# Fitting a helical minibinder to a Sushi domain

How does a small helical protein hold on to a surface of short strands and loops, where charged side chains and exposed backbone lie beside aromatic rings? Water already satisfies the polar groups, so a binder has to offer something in return for covering them. That is the problem posed by this site on a Sushi domain-containing protein from Sinocyclocheilus.

Target sequence: MCAAPNIPNADIVRGQRQKYGVNSRITFKCHPGFEPEEPFEITCDYRGQWIGLRQQCTGMFLLLNKCGPPPDVNDADTIEITRKEYNTGERVEYSCFNKFTLDLRQSFSKYLTCEQGEWRGKIRCLSKYEHASPYISYKHIMM

The starting minibinder, 72 residues long: GSYSDLTQAEYQEVFRRADEAFDGYERALAGGDPDPVIAEVEALLKKAPNMNRVKTLRPNLLEVKAAAEAAQ

Folding the sequences together gives this model.
């Protein structure tokens, strides 16, 4: 006999009983906003323990972790007006100042992406002088 | 910075005008009149005070104007 299981943030979708004998199976689905999204099953073993109980409905907080407004980036602006919040997986495109060129070397990109509450990516804008000489500063190029 | 008072269309218009104003700054460096460009940049700053491409132009244009006035 297994005790009635307690899985926070989940609903039983199949197999609910008053008593749980060996080989009883219960299928759960996490509440909206919790992982996993797919139903999962636990099984009562001969020792009276639920096999599969390690599966928990964890907050999609990491997946639903929102980012604040995109960061200020030197020599660039966002192409679109910014919002106060962004979902994980959303990205924001930056545009370099007129006549600056996006650096495509290494891990630089035109996007920052919201990942788990943090803006990820690197954006670097190069003036015409930085293409020819990396030692020339932005201020000298604008003068 | 917050642009909650602007629509996306209005934001893109400021963005475009700022890029055009940069061309005006280059013309002023080459001897053109900085005053119309300064006026445009100041108007853009009223709409989007935190847009980087506008913020960087104002001090540069004032420098060009000061140099032109000193040469008179």
């Amino acid at each position: 006999m297994c005790a009635a299981p307690n899985i926070p943030n989940a609903d039983i979708v199949r197999g609910q009983r008053q008593k749980y004998g060996v080989n009883s199976r219960i299928t759960f689905k996490c509440h909206p906003g919790f992982e996993p999204e797919e139903p999962f099953e636990i099984t009562c073993d001969y020792r009276g323990q639920w096999i599969g109980l390690r599966q928990q409905c964890t907050g999609m907080f990491l997946l639903l972790n929102k980012c604040g407004p995109p960061p200020d980036v030197n020599d660039a602006d966002t192409i679109e007006i910014t919002r106060k919040e962004y979902n994980t997986g959303e990205r924001v495109e930056y545009s370099c100042f007129n006549k600056f060129t996006l650096d495509l070397r290494q891990s630089f990109s035109k996007y920052l992406t919201c990942e788990q509450g943090e803006w990820r990516g690197k954006i670097r804008c190069l003036s015409k002088y930085e293409h020819a000489s990396p030692y020339i500063s932005y201020k000298h190029i604008m003068m | 910075g917050s642009y909650s008072d602007l629509t996306q269309a209005e934001y893109q218009e400021v963005f475009r005008r700022a890029d055009e104003a940069f061309d005006g700054y280059e013309r002023a460096l080459a001897g053109g009149d900085p005053d119309p460009v300064i006026a445009e940049v100041e108007a853009l700053l009223k709409k989007a005070p935190n847009m980087n491409r506008v913020k960087t132009l104002r001090p540069n244009l004032l420098e060009v104007k000061a140099a032109a006035e000193a040469a008179q």

The effect of each change is inferred from a computer model's assessment of the interface, so structures and outcomes alike are computed, not measured. Each step alters the best design so far, called the reference, and is compared with it.

## Helix 2 and the face of helix 1

Step 1, E42D, is predicted to be tolerated. Neither glutamate nor the shorter aspartate makes steady contact with the target from this spot on helix 2, which may explain the indifference. The starting design remains the reference.

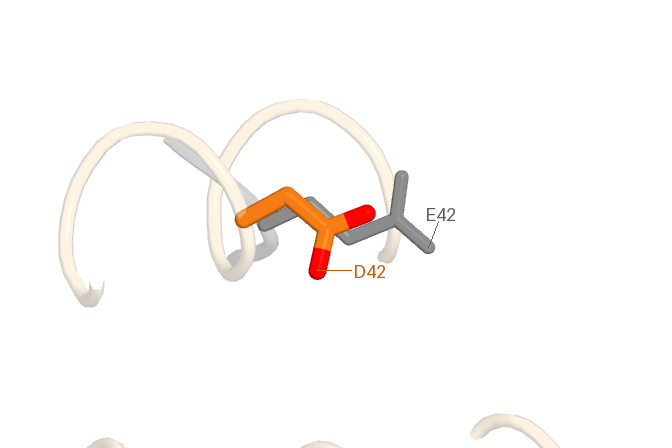
E42D, with the old side chain gray and the new one orange; target residues, blue in other close-ups, are too distant to appear. These views use one predicted model apiece and draw its polar contacts as dashes; the text goes by what most predictions agree on, which may be fewer bonds.

Step 2, Y11I, is predicted to diminish binding sharply. The binder's Tyr11, on helix 1, hydrogen-bonds to the side chain and backbone of target Thr78 and lies against Ile79, Glu80 and Ile81. Isoleucine has neither the ring nor the hydroxyl, and the variant cannot be placed reliably.

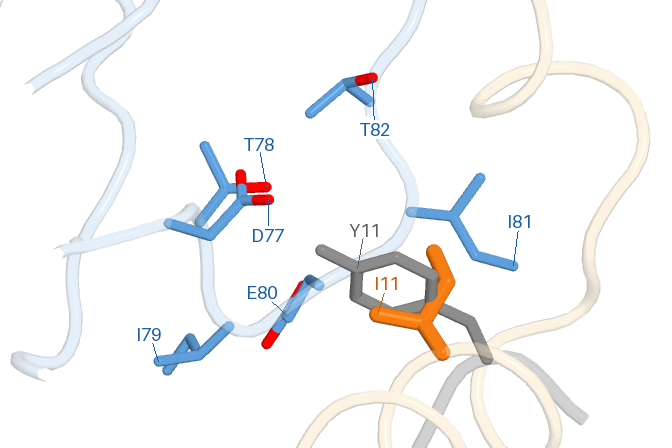
Y11I beside target residues Asp77 through Thr82.

In step 3, D19T/M51Y is predicted to be very damaging. The binder's Asp19 rests on target Asn98 and hydrogen-bonds to it through the main chain, while its loop residue Met51 grazes target Asp77. No dependable arrangement emerges, and neither change can be blamed alone.

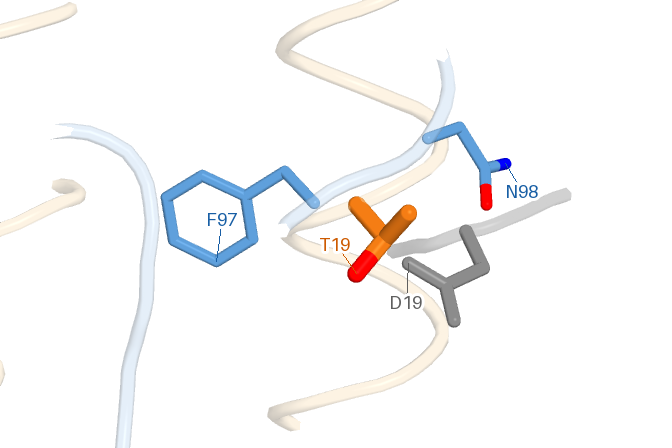
D19T near target Phe97 and Asn98.

Step 4, Y25M/M51E, leaves predicted binding about the same. Faint contacts with target Met142 and Asp77 disappear. Elsewhere, the binder loses some helix 1 packing and the Asp19 backbone hydrogen bond, perhaps offset by a new salt bridge from its Lys55 to target Asp72. Neither change is kept.

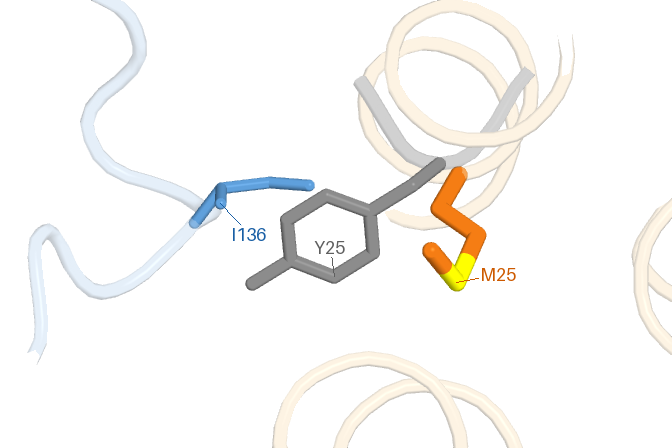
Y25M near target Ile136, with the old binder laid onto the new pose.

Y25G, in step 5, is predicted to be tolerated and is not carried forward. The binder's Tyr25 only brushes target Met142, and deleting its whole side chain makes little difference, so the ring seems dispensable.

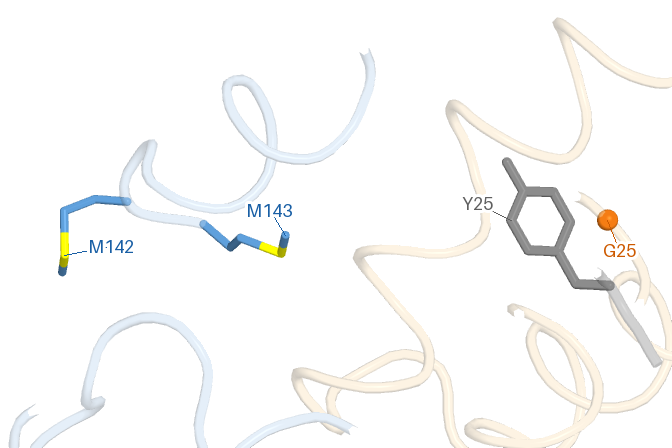
Y25G beside target Met142 and Met143.

With Q8K in step 6, the design is predicted to bind far more weakly. On helix 1, Gln8 lies against target Glu80 and hydrogen-bonds to the backbone of Ile81. Lysine leaves the binder's placement uncertain despite the nearby acid, suggesting that a neutral amide suits this backbone better than a positive charge.

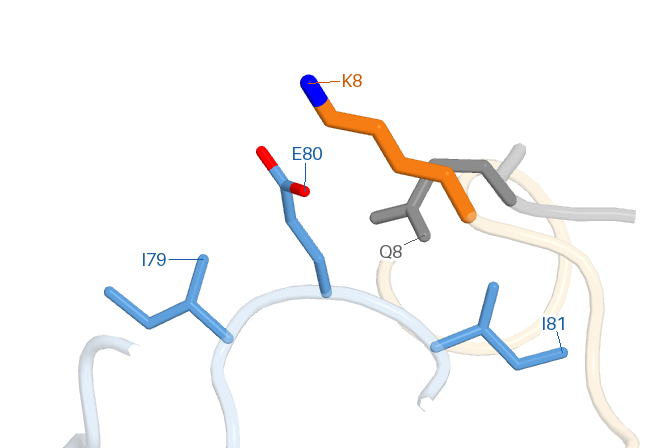
Q8K laid onto the earlier pose, with target Ile79, Glu80 and Ile81.

Step 7, Y11R, is predicted to be severely damaging, with no trustworthy complex to inspect. Arginine can donate hydrogen bonds, but its flexible, charged side chain is probably a poor substitute for a ring lying along target Ile79 to Ile81.

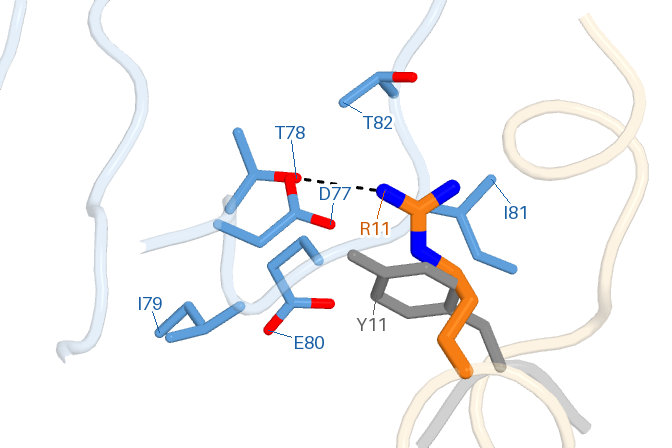
Y11R alongside target Asp77 through Thr82.

In step 8, D19V/L29N is predicted to diminish binding. Both changes fall on helix 1, where Asp19 meets target Asn98 and Leu29 skims target Met142. Valine and asparagine both favor helices relatively poorly, but without a reliable pose the cause stays open.

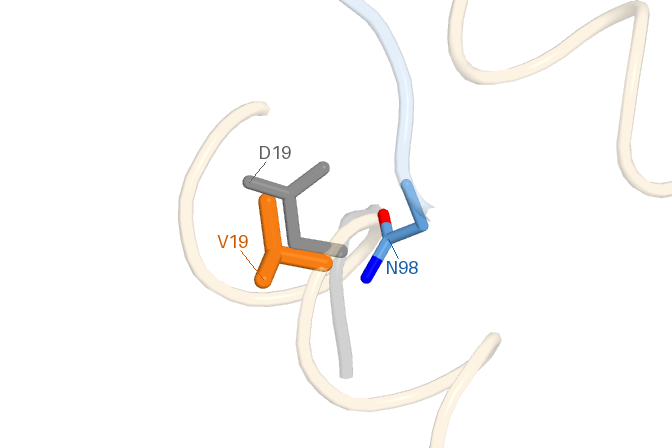
D19V next to target Asn98.

## Across the target's strands

Step 9, F15L, is predicted to boost binding. The binder's Phe15 sits against target Ser95, whereas leucine contacts Asp77 on another strand. The binder also gains Tyr3 packing against target Lys84 and a Lys55 salt bridge to target Asp72, while losing its Asp19 backbone hydrogen bond. The smaller side chain may let helix 1 settle more comfortably. This design becomes the reference.

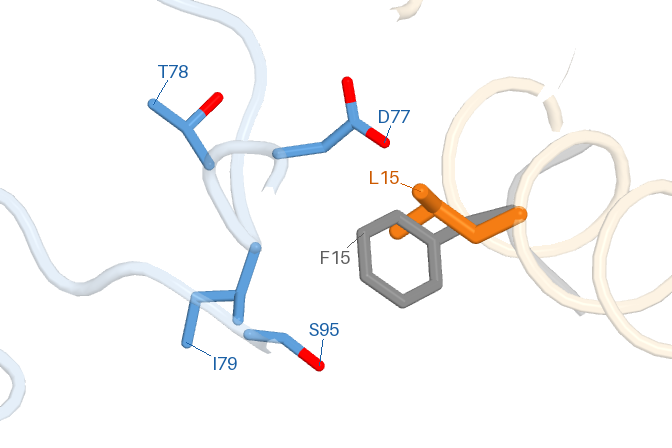
F15L among target Asp77, Thr78, Ile79 and Ser95.

The Y11F variant of step 10 is predicted to bind more weakly. Phenylalanine still lies along target Ile79, Glu80 and Ile81, but loses the hydrogen bonds and packing with Thr78. Since only the hydroxyl is removed, that group appears to contribute beyond what the ring provides.

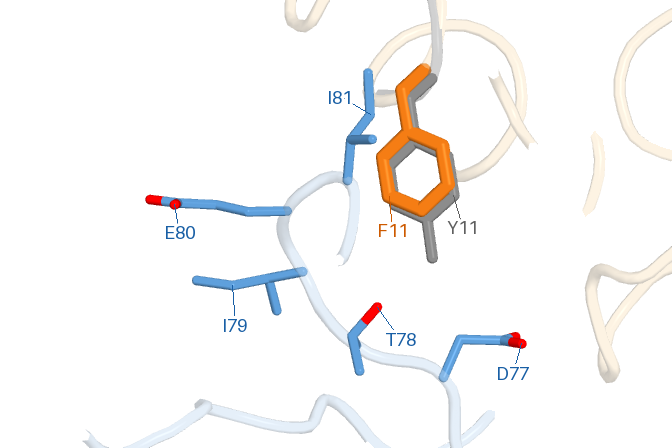
Y11F against target Asp77 through Ile81.

Step 11, D19S/T56S, is predicted to diminish binding greatly. It trims both the binder's Asp19, beside target Asn98, and its Thr56, which touches target Phe97 from helix 3. Lost packing on this loop is plausible, but the variant's position is unresolved and the changes cannot be separated.

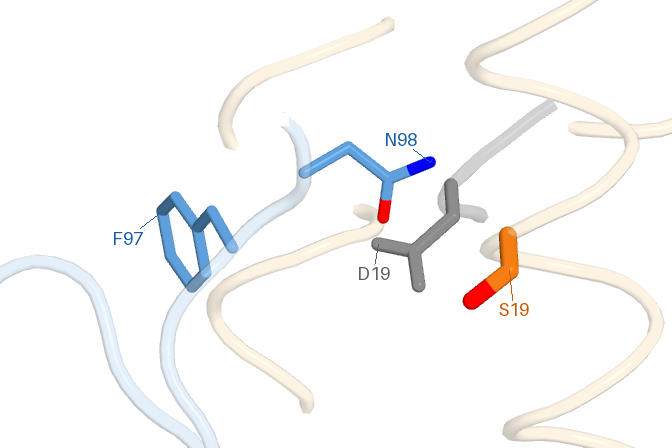
D19S with target Phe97 and Asn98.

For T7V, step 12, predicted binding hardly moves. Threonine and the similarly shaped valine both just reach target Ile81 from a binder loop, so this hydroxyl seems unimportant. The reference stands.

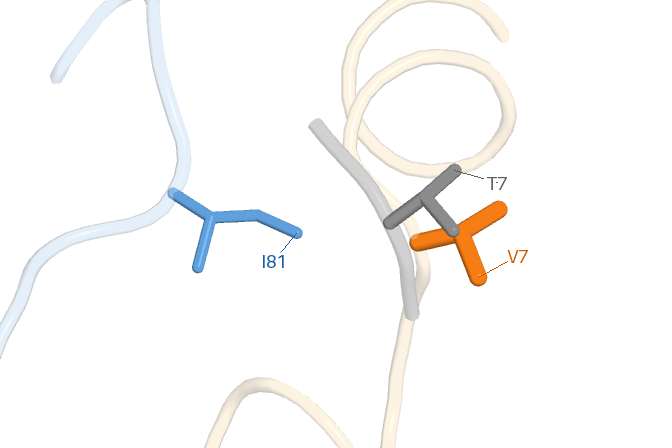
T7V near target Ile81, with the old binder laid onto the new pose.

## The aromatic patch and its surroundings

In step 13, F22W is predicted to be advantageous. On helix 1, Phe22 leans on target Lys99, while tryptophan reaches target Phe97, Asn98, Phe100 and Tyr129. Its broader ring system probably covers this largely aromatic patch better. Binder Asp19 and Asn52 also regain hydrogen bonds, though the Lys55 salt bridge goes. F22W joins F15L in the reference.

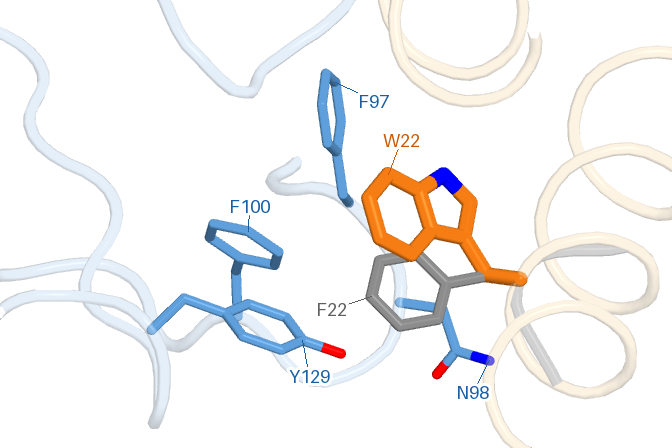
F22W among target Phe97, Asn98, Phe100 and Tyr129, with the old binder laid onto the new pose.

Step 14, A68L, is predicted to be neutral and is not kept. Neither residue steadily touches the target from helix 3. Yet binder Trp22 trades several neighbors for target Lys99 and binder Lys55 regains its salt bridge, a caution against trusting any single modelled contact.

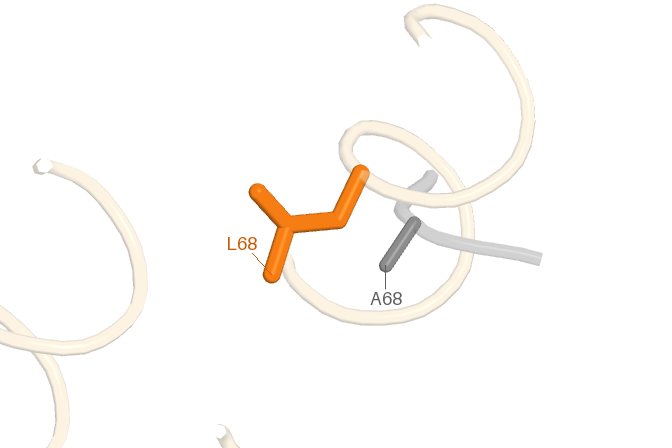
A68L, with no target residue near enough to draw.

Step 15 tries Y11R on the current reference, and the result is predicted to bind much more weakly. With tyrosine gone from target Thr78 to Ile81, the binder again finds no convincing placement. Its Leu15 and Trp22 apparently cannot compensate.

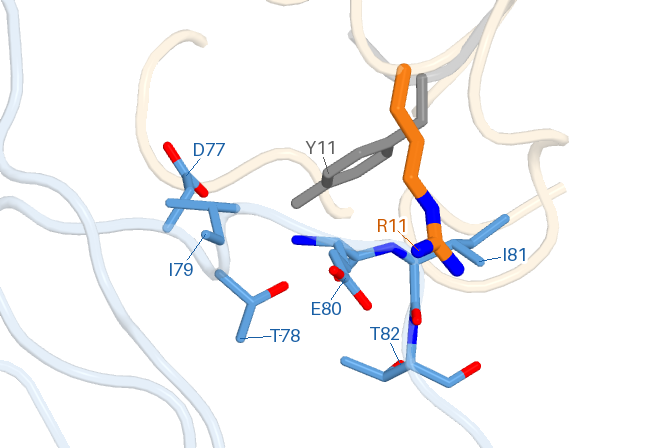
Y11R laid onto the earlier pose, beside target Asp77 through Thr82.

D19F/E26Q, in step 16, is predicted to be highly damaging. In the reference, Asp19 meets target Asn98, and binder Glu26 forms a salt bridge with target Lys128 and a hydrogen bond with Tyr129. Added bulk or lost negative charge could be responsible, but the complex is too uncertain to say.

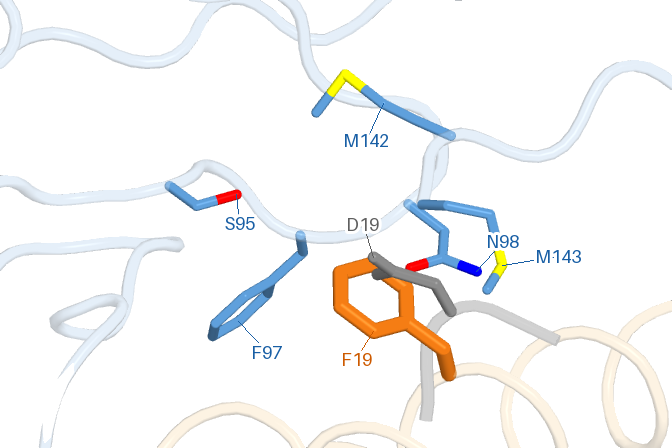
D19F with target Ser95, Phe97, Asn98, Met142 and Met143.

Step 17, Y11M/L15R, is predicted to diminish binding steeply. Methionine cannot reproduce tyrosine's hydrogen bonds to target Thr78, and arginine brings length and charge to where leucine now touches target Asp77 and Ile79. Either could explain why no clear binding mode emerges.

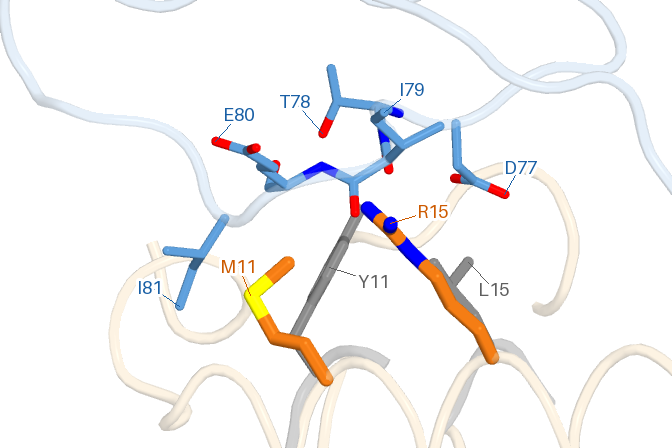
Y11M/L15R laid onto the earlier pose, with target Asp77 through Ile81.

## Around the target's Glu80 and Asp77

With Q12K/P59E in step 18, the design is predicted to bind more tightly. On helix 1, Gln12 hydrogen-bonds to the backbone of target Ile79; lysine instead forms a salt bridge with target Glu80. Binder position 59 makes no steady contact before or after, although removing proline may stabilize helix 3. The pose shifts, bringing binder Gln8 against target Ile81 and binder Glu26 against target Lys99. Neither change can take sole credit, and both enter the reference.

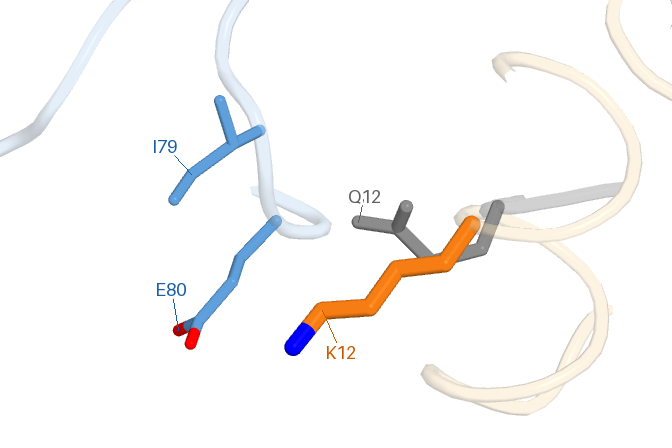
Q12K beside target Ile79 and Glu80.

Step 19, R53Y, is predicted to be strongly damaging. From helix 3, Arg53 forms a salt bridge with target Asp77 and hydrogen-bonds to Ser95 and the backbones of Ser95 and Cys96. Tyrosine keeps the main-chain bond to target Asp77 and the packing against Phe97, and reaches the backbone of Asn98, but this seems a poor trade for arginine's network. Helix 1 also loses contacts with target Ile79 and Glu80.

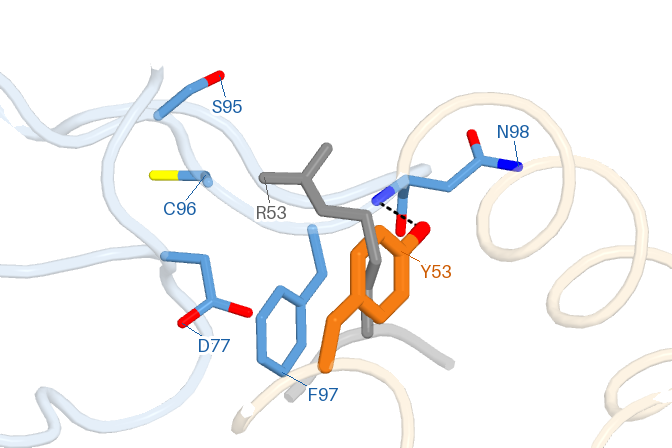
R53Y among target Asp77, Ser95, Cys96, Phe97 and Asn98.

## The whole interface

The best design carries F15L, F22W and Q12K/P59E. Its interface is modelled with confidence, and it is predicted to bind far more tightly than the start.

Final sequence: GSYSDLTQAEYKEVLRRADEAWDGYERALAGGDPDPVIAEVEALLKKAPNMNRVKTLRENLLEVKAAAEAAQ

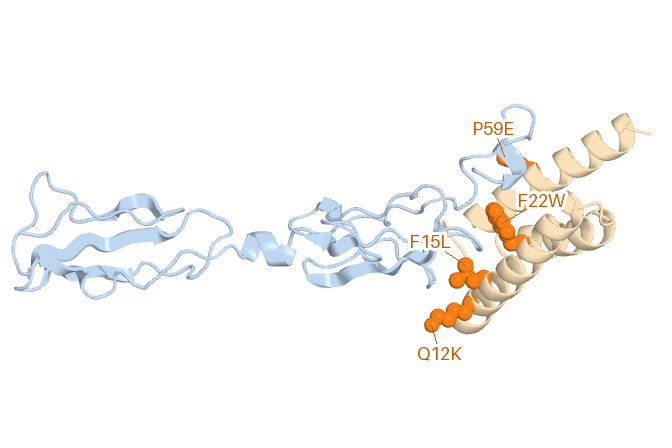
The final complex, with the target pale blue, the binder pale orange and side chains that differ from the start as orange spheres.

The predictions favor a binder that meets the target's Asp77 to Ile81 stretch with specific polar groups: glutamine at position 8, tyrosine with its hydroxyl at 11, and arginine at 53. They prefer leucine to phenylalanine at 15, and tryptophan at 22, by the target's aromatic patch. Lysine at 12 and glutamate at 59 are favored as a pair. Binder Asp19 and Thr56 look worth keeping, though they are only ever changed alongside other residues.

The changes to avoid, by the same predictions, are lysine at 8, tyrosine at 53 and every tested replacement of the binder's Tyr11. An acid nearby on the target is not enough reason to add positive charge. Binder positions 7, 25, 42 and 68 tolerate the substitutions tried but offer no predicted gain.